# Fitting a minibinder around a loop phenylalanine

A phenylalanine sits on a loop of our target, a DUF4885 domain-containing protein, offering an aromatic ring for a binder to lean against. Here we compare variants of an 84-residue helical minibinder modelled against that ring and the surface nearby.

Target sequence: MATYGTLNEAELEVVNNVKRPQQLGNIGESGSNSVYSYDGVKQASEYLQSQGVPRVYRKQILESFNVETIKLQTAGDSTYGLRFYGGNANTEGRYLFETFSPLTNRQNLALPYEWNRMTGIQQFQVRSGTIMITGKTAAQKSFGSQYIGGANQWYINNLEDLIKCH

Starting binder: SKEKEAYRAAMKLLKLAALLKSADELPKESKKDAEEIKRELKEAERKTKRKIKSFSPEQKKIVREKLKEWKEEYGLEQLQKYLN

Structure prediction before any mutation:
Amino acid sequence: MATYGTLNEAELEVVNNVKRPQQLGNIGESGSNSVYSYDGVKQASEYLQSQGVPRVYRKQILESFNVETIKLQTAGDSTYGLRFYGGNANTEGRYLFETFSPLTNRQNLALPYEWNRMTGIQQFQVRSGTIMITGKTAAQKSFGSQYIGGANQWYINNLEDLIKCH
Amino acid sequence: SKEKEAYRAAMKLLKLAALLKSADELPKESKKDAEEIKRELKEAERKTKRKIKSFSPEQKKIVREKLKEWKEEYGLEQLQKYLN
Repeated sequence: MATYGTLNEAELEVVNNVKRPQQLGNIGESGSNSVYSYDGVKQASEYLQSQGVPRVYRKQILESFNVETIKLQTAGDSTYGLRFYGGNANTEGRYLFETFSPLTNRQNLALPYEWNRMTGIQQFQVRSGTIMITGKTAAQKSFGSQYIGGANQWYINNLEDLIKCH
Repeated sequence: SKEKEAYRAAMKLLKLAALLKSADELPKESKKDAEEIKRELKEAERKTKRKIKSFSPEQKKIVREKLKEWKEEYGLEQLQKYLN
């Protein structure tokens, strides 16, 4: 049982690729060594594992976020998200953004053309009680320096929990 | 309802503004595909504008109020072109 409380391989790869935390909490003397934790990464990884998501895909999902911003949230009765789609990105998909804003664009959502032609937008209601992974999009600089990330992103693991809006 | 129809048309303009902005952000290697995407989006934009022109004054007011609200509340300057 030594793996309880420790990061698995996918979690370690995500943490190793994360920038150093820019802010450590103001902890005083009693908590100086544990100021910043990747509790969100661990919780999201454990959630995905509980859903049967293979390790390689858990890593991919977690790396789509700035890992220090990852958290689990539960959808309420009126939770709605939006999705750009097009090309290789199907209308129904697991990644949503919360609302329109100056950050709802290709650069901040970090959506390379190869992944998403962005020819349409679909709104979904998220089924009440659904566990969501939320956070800020990670940069995708291997596809170009313009893909800087920083927009709000939701990941919903089970497509059955997404109800198309019209 | 006529109110819901007006709201849907405003929402479509909002979506089209976001999509057109994103098409302008495509890299040069995708220029041919980007022009095709923009042509289709601009056609949809023209059709939506024509539908709105046929709306009642009450419906047109709803469209303008929602677009103004979204522009100001969400900081979406690309919506200004629909408010003249």

All structures and binding verdicts here are computed predictions, with no experiment behind them.

The ring is target Phe100, and in the starting model it meets binder Leu14, Ala18 and Tyr74. The binder's first helix also lies across target strands, where Ala18 reaches Phe84, Lys15 rests on Ile121, and Leu19 covers Phe84 and Thr119 through Ile121. Farther along, binder Leu26, Asp33 and Ile37 gather around target Tyr113.

Each variant is made from, and compared with, the working design, meaning the best one so far. At first that is the starting binder.

## 1. K15S/L26F

Q: What's the call on K15S/L26F: keep, cut, or indifferent?

A: Cut; predicted binding worsens sharply. Binder Lys15 originally lies against target Ile121, while Leu26, in a binder loop, meets target Arg106 and Tyr113. The variant has no reliable placement on the target, so its new contacts are unknown. Serine may be too short or phenylalanine too bulky, but the pair cannot tell us which matters.

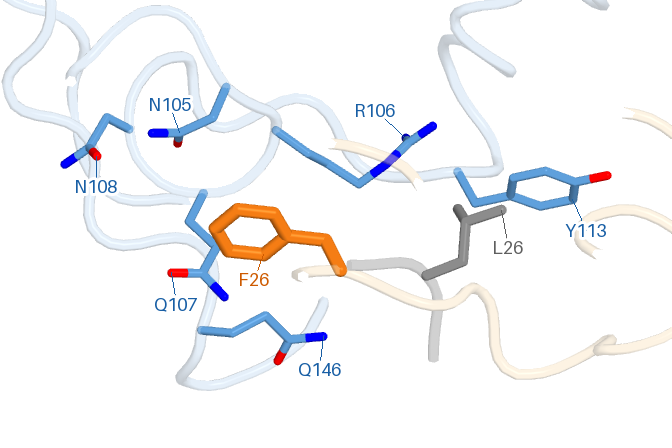
L26F is overlaid on the earlier pose near target Arg106 and Tyr113, with the old side chain gray, the new one orange and target residues blue. Only one of the repeated predictions is pictured each time, with dashes for its possible hydrogen bonds; some don't hold up in repeat predictions, and the text doesn't count them.

## 2. K15N

Q: Would K15N tighten or loosen the grip on the target?

A: Loosen it a great deal, the prediction says. With only position 15 changed, the binder again fails to settle convincingly. Lysine has a long hydrocarbon stem beneath its charge, and the shorter, polar asparagine may be a poor stand-in against target Ile121.

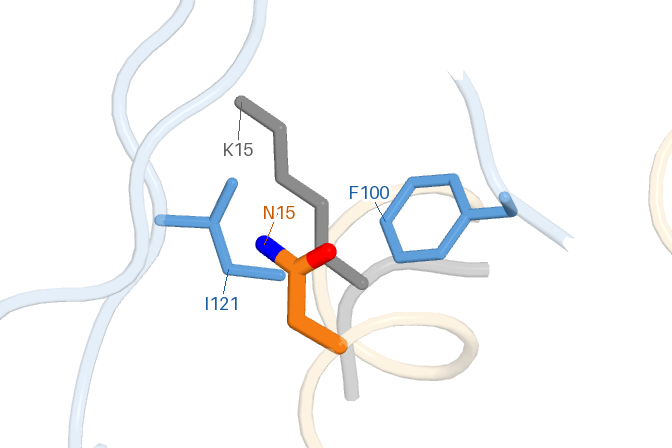
K15N is shown beside target Phe100 and Ile121.

## 3. L19T

Q: How does L19T change affinity for the target?

A: It lowers predicted affinity steeply. Binder Leu19 spans target Phe84, Thr119, Gly120 and Ile121, and with threonine there is no trustworthy pose. Threonine is smaller, more polar and less comfortable in a helix, so it plausibly leaves this patch poorly covered.

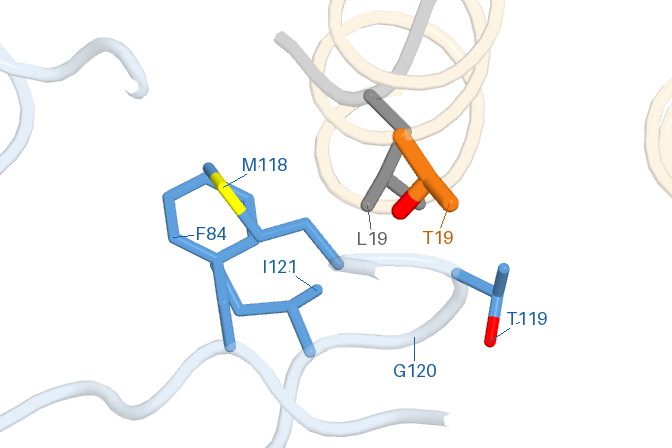
L19T is shown with target Phe84 and Met118 through Ile121.

## 4. R8P/L76G

Q: Is binding to the target diminished in the R8P/L76G variant?

A: Yes, computed binding is greatly diminished. Binder Arg8 only grazes target His166, and Leu76, in a loop after the third helix, rests against target Ser101. The variant's placement is uncertain. Proline could disrupt the first helix, while glycine removes a side chain and adds flexibility. Either or both could be responsible.

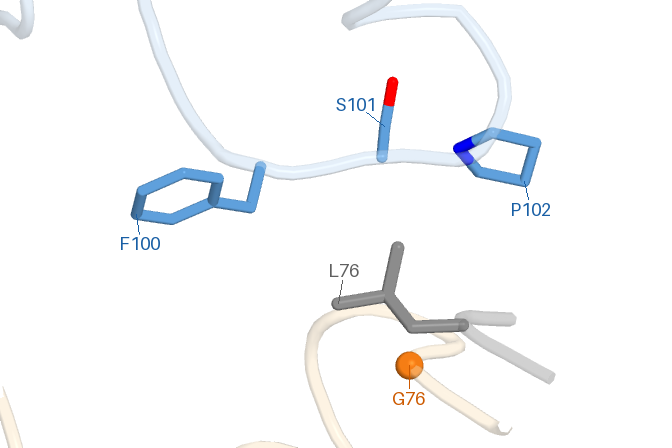
L76G is shown next to target Phe100, Ser101 and Pro102.

## 5. L19Y/E25N

Q: If L19Y/E25N went into the binder, would the complex be more or less stable?

A: Much less stable, as modelled. The substitutions replace the binder leucine lying over the target strands and a glutamate that hydrogen-bonds to the backbone of target Arg106. No dependable pose emerges. Tyrosine may crowd the leucine's space, and asparagine may fall short of that backbone, but their effects are not separated here.

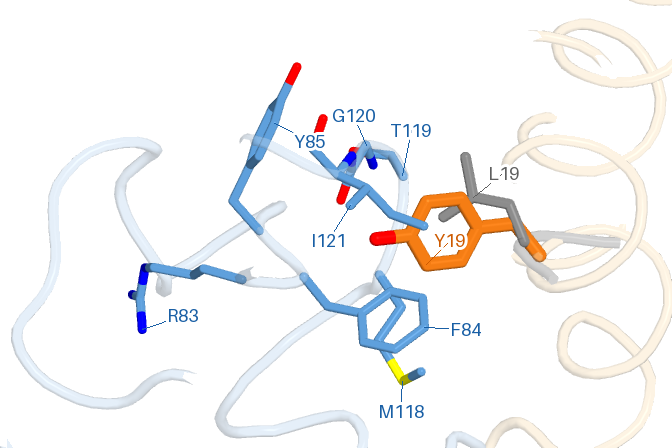
L19Y is overlaid on the earlier pose near target Phe84 and Met118 through Ile121.

## 6. L19F

Q: Keep, cut, or indifferent on L19F?

A: Cut; predicted binding is far worse. Phenylalanine preserves the hydrophobic character of binder position 19, yet the clear placement over target Phe84 and Ile121 is gone. Together with the threonine and tyrosine variants, this suggests that the spot needs leucine's size and shape as well as its greasiness.

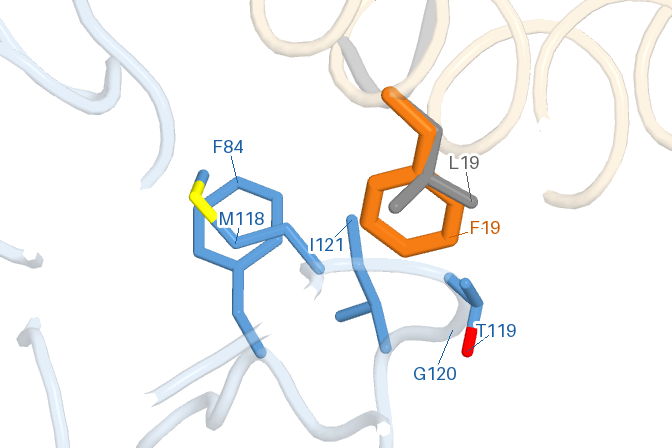
L19F is overlaid on the earlier pose beside target Phe84, Thr119, Gly120 and Ile121.

## 7. K15Q

Q: Would K15Q make the grip tighter or looser?

A: Much looser, by prediction. Glutamine reaches farther than asparagine, but it too leaves the binder without a well-defined pose. In this background, a neutral amide apparently cannot replace lysine beside target Ile121. Whether the stem or the charge matters more is unresolved.

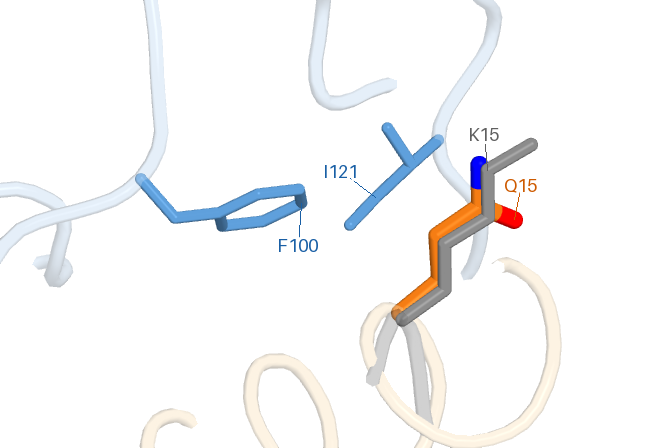
K15Q is shown with target Phe100 and Ile121.

## 8. D33M/I37S

Q: What does D33M/I37S do to affinity?

A: Expected affinity drops a long way. Both positions lie in the binder's second helix. Asp33 touches and hydrogen-bonds to target Tyr113 and forms a salt bridge with target Arg117, while Ile37 sits against target Tyr113 and Thr119. The variant cannot be placed with confidence. Methionine lacks aspartate's polar chemistry and serine lacks isoleucine's bulk, so both are suspects. The starting binder remains the working design.

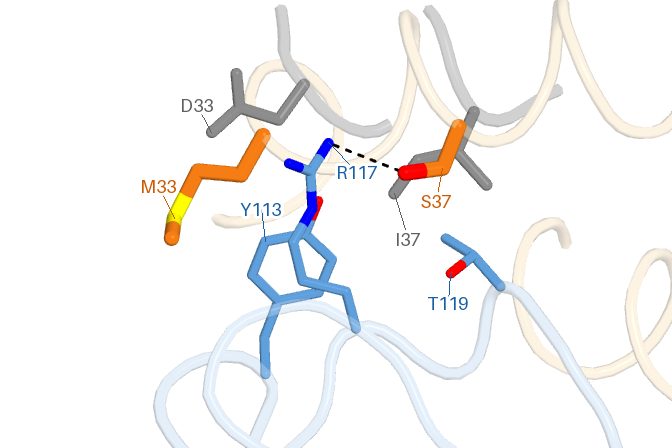
D33M/I37S is shown with target Tyr113, Arg117 and Thr119.

## 9. M11W

Q: Is binding diminished in the M11W variant?

A: No; predicted binding is greatly enhanced. Met11, in the binder's first helix, only brushes target Phe100. Tryptophan lies against that ring and also reaches Leu82 and Gln123 on the target strands. Its broad indole probably fills space that methionine leaves open. Elsewhere, binder Leu76 gains contact with target Phe100, while binder Ala18 loses touch with target Phe84. M11W joins the working design.

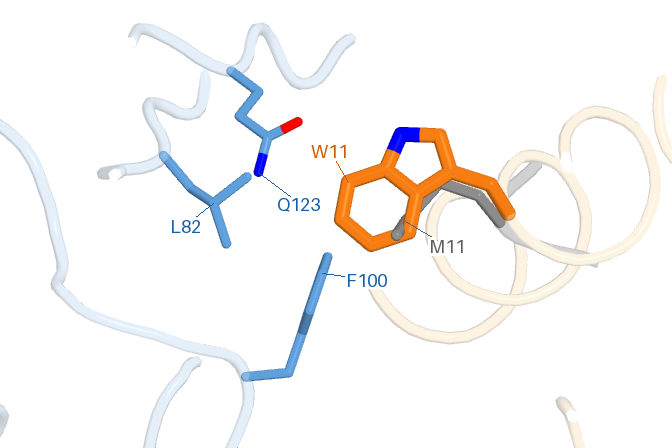
M11W is shown among target Leu82, Phe100 and Gln123.

## 10. Y74F

Q: With Y74F in the binder, would the complex be more or less stable?

A: About equally stable in the prediction. Tyr74, in the binder's third helix, leans on target Phe100. Without its hydroxyl, the modelled pose shifts and Phe74 meets target Val18 and Lys19 instead. Binder Tyr7 picks up target Val14 and binder Trp11 picks up target Val18, but binder Lys66 approaches the like charge of target Lys19. Gains and costs may cancel. The working design keeps Tyr74.

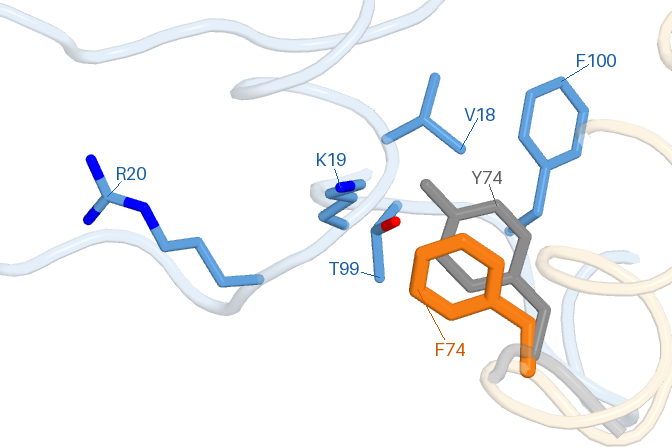
Y74F is shown with the old binder overlaid on the new pose, near target Val18, Lys19 and Phe100.

## 11. W11H

Q: Your call on W11H: keep, cut, or indifferent?

A: Cut; modelled binding worsens greatly. Histidine loses the tryptophan's contact with target Leu82 and only skims Phe100 and Gln123. Binder Leu76 also parts from target Phe100, although binder Ser30 gains contact with target Tyr113. A small, polar ring seems unable to cover this largely hydrophobic patch, so Trp11 stays.

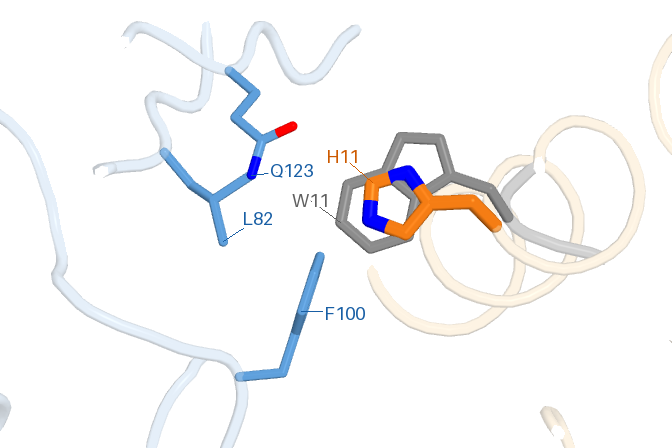
W11H is shown beside target Leu82, Phe100 and Gln123.

## 12. S22N/S30Y

Q: Would S22N/S30Y tighten or loosen the hold on the target?

A: Tighten it, according to the prediction. In the binder's first helix, Asn22 keeps serine's contact with target Met118, adds Asn105 and hydrogen-bonds to the backbone of Arg106. In the binder loop, Ser30 hardly reaches target Tyr113, whereas Tyr30 rests against it and hydrogen-bonds to target Glu114. Binder Leu19 also gains target Met118.

Both larger side chains appear to bridge gaps that serine cannot, though neither can take the credit alone. Both enter the working design.

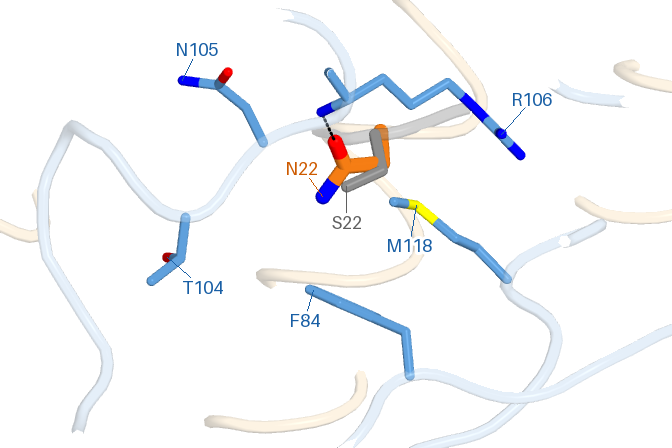
S22N is shown with target Thr104, Asn105, Arg106 and Met118.

## 13. A18V

Q: How does A18V change affinity for the target?

A: It raises predicted affinity. In the working design, binder Ala18 contacts only target Phe100. Valine holds on to that ring and reaches Phe84 and Ile121 too, suggesting that its extra methyl groups fill a small hydrophobic hollow. New hydrogen bonds to the target backbone also appear, from binder Lys15 to Ile121 and from binder Asn22 to Thr104, perhaps because the helix sits more snugly. A18V is carried forward.

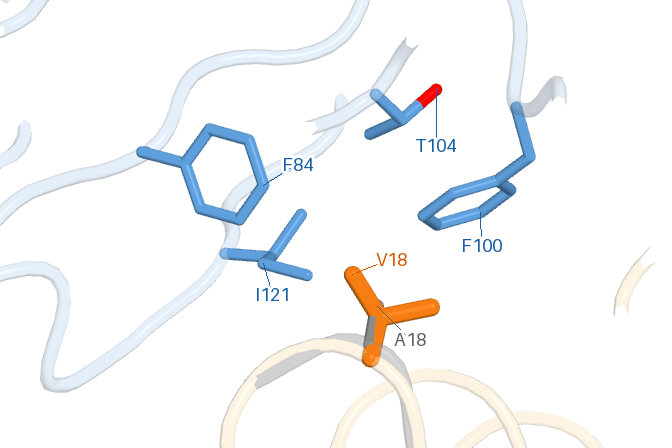
A18V is shown among target Phe84, Phe100, Thr104 and Ile121.

## 14. L41M

Q: Does L41M diminish binding?

A: No, computed binding is about the same. At position 41 in the binder's second helix, leucine and methionine alike make only glancing contact with target Thr119. Swapping similar hydrophobic residues at this fringe probably changes little. The working design retains Leu41.

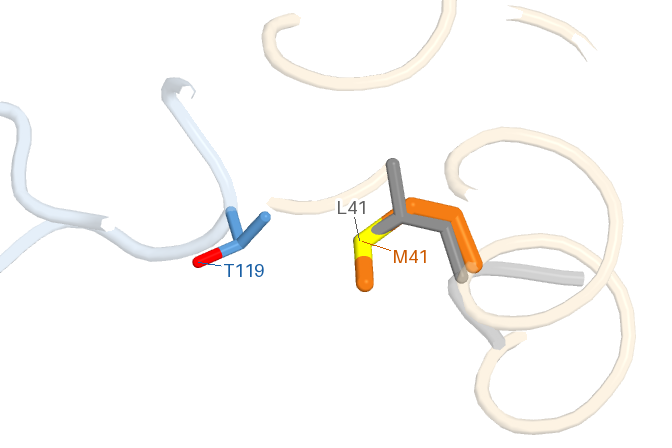
L41M is shown near target Thr119.

## 15. K15H

Q: If K15H went in, would the complex gain or lose stability?

A: Neither; predicted stability is roughly level. Histidine gives up lysine's hydrogen bond to the backbone of target Ile121, but still lies against that residue and adds contact with target Phe100. The ring may repay the lost bond with packing. The serine, asparagine and glutamine variants come from the starting binder, however, so the improved interface could simply be more forgiving. Lys15 stays.

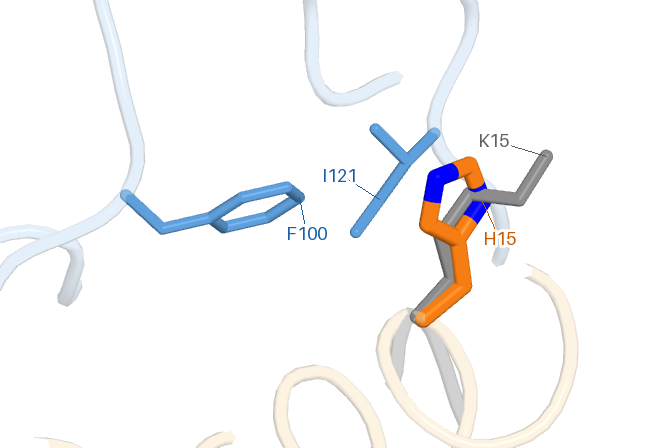
K15H is shown next to target Phe100 and Ile121.

## 16. W11F

Q: What's the verdict on W11F: keep, cut, or indifferent?

A: Indifferent; predicted binding is essentially flat. Phenylalanine preserves the tryptophan's contacts with target Phe100 and Gln123 while losing Leu82, which therefore looks dispensable. Set beside methionine and histidine, this suggests that a sizeable hydrophobic ring is what counts at binder position 11. The working design keeps Trp11.

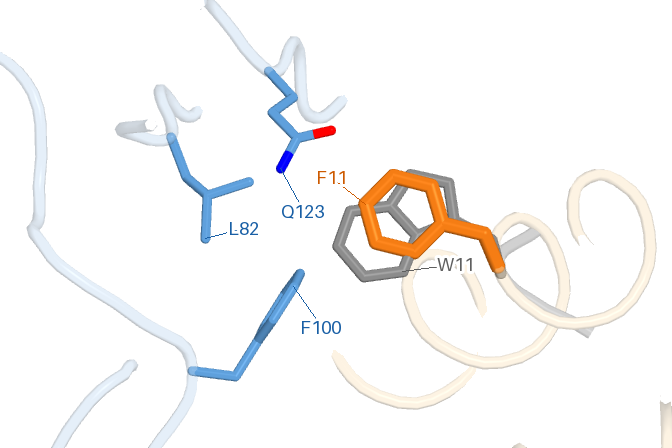
W11F is shown with target Leu82, Phe100 and Gln123.

## The best design

The best design overall carries M11W/A18V/S22N/S30Y. Its interface is confidently modelled, and its predicted binding is far better than the starting binder's.

Final binder: SKEKEAYRAAWKLLKLAVLLKNADELPKEYKKDAEEIKRELKEAERKTKRKIKSFSPEQKKIVREKLKEWKEEYGLEQLQKYLN

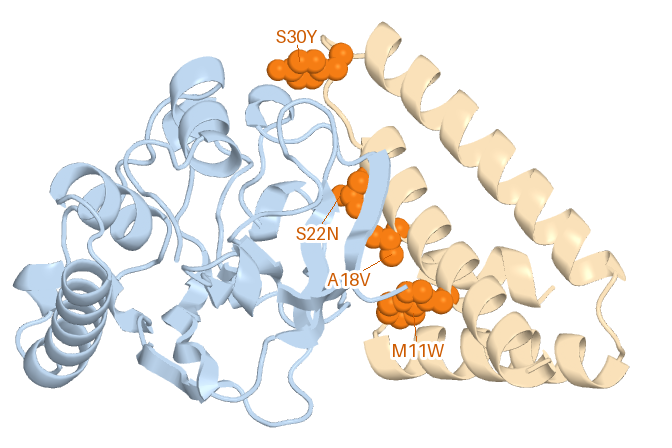
The whole final complex is shown with the target pale blue, the binder pale orange and the side chains that differ from the start as orange spheres.

## What this target wants

The predictions favor a helix that fits hydrophobic side chains closely to target Phe100, Phe84 and Ile121. On the binder, that means tryptophan or phenylalanine at 11, valine over alanine at 18, and leucine at 19. Lysine suits position 15, as does histidine in the improved background. Binder Leu14, Tyr74 and Leu76 complete the cover around Phe100.

Beside this core, they favor side chains that combine packing with hydrogen bonds. Binder Asn22 reaches the target backbone at Thr104 and Arg106, and binder Tyr30 meets target Tyr113 and Glu114, although these substitutions are supported only as a pair. Binder Asp33 and Ile37 likewise look worth keeping together, against target Tyr113 and Thr119.

The predictions argue against histidine or methionine at binder position 11, threonine or an aromatic ring at 19, and neutral amides at 15, at least in the starting background. Proline at 8 combined with glycine at 76 also fares badly. Extra bulk appears to help where there is a gap to fill, while a side chain that already fits, like Leu19, seems best left alone.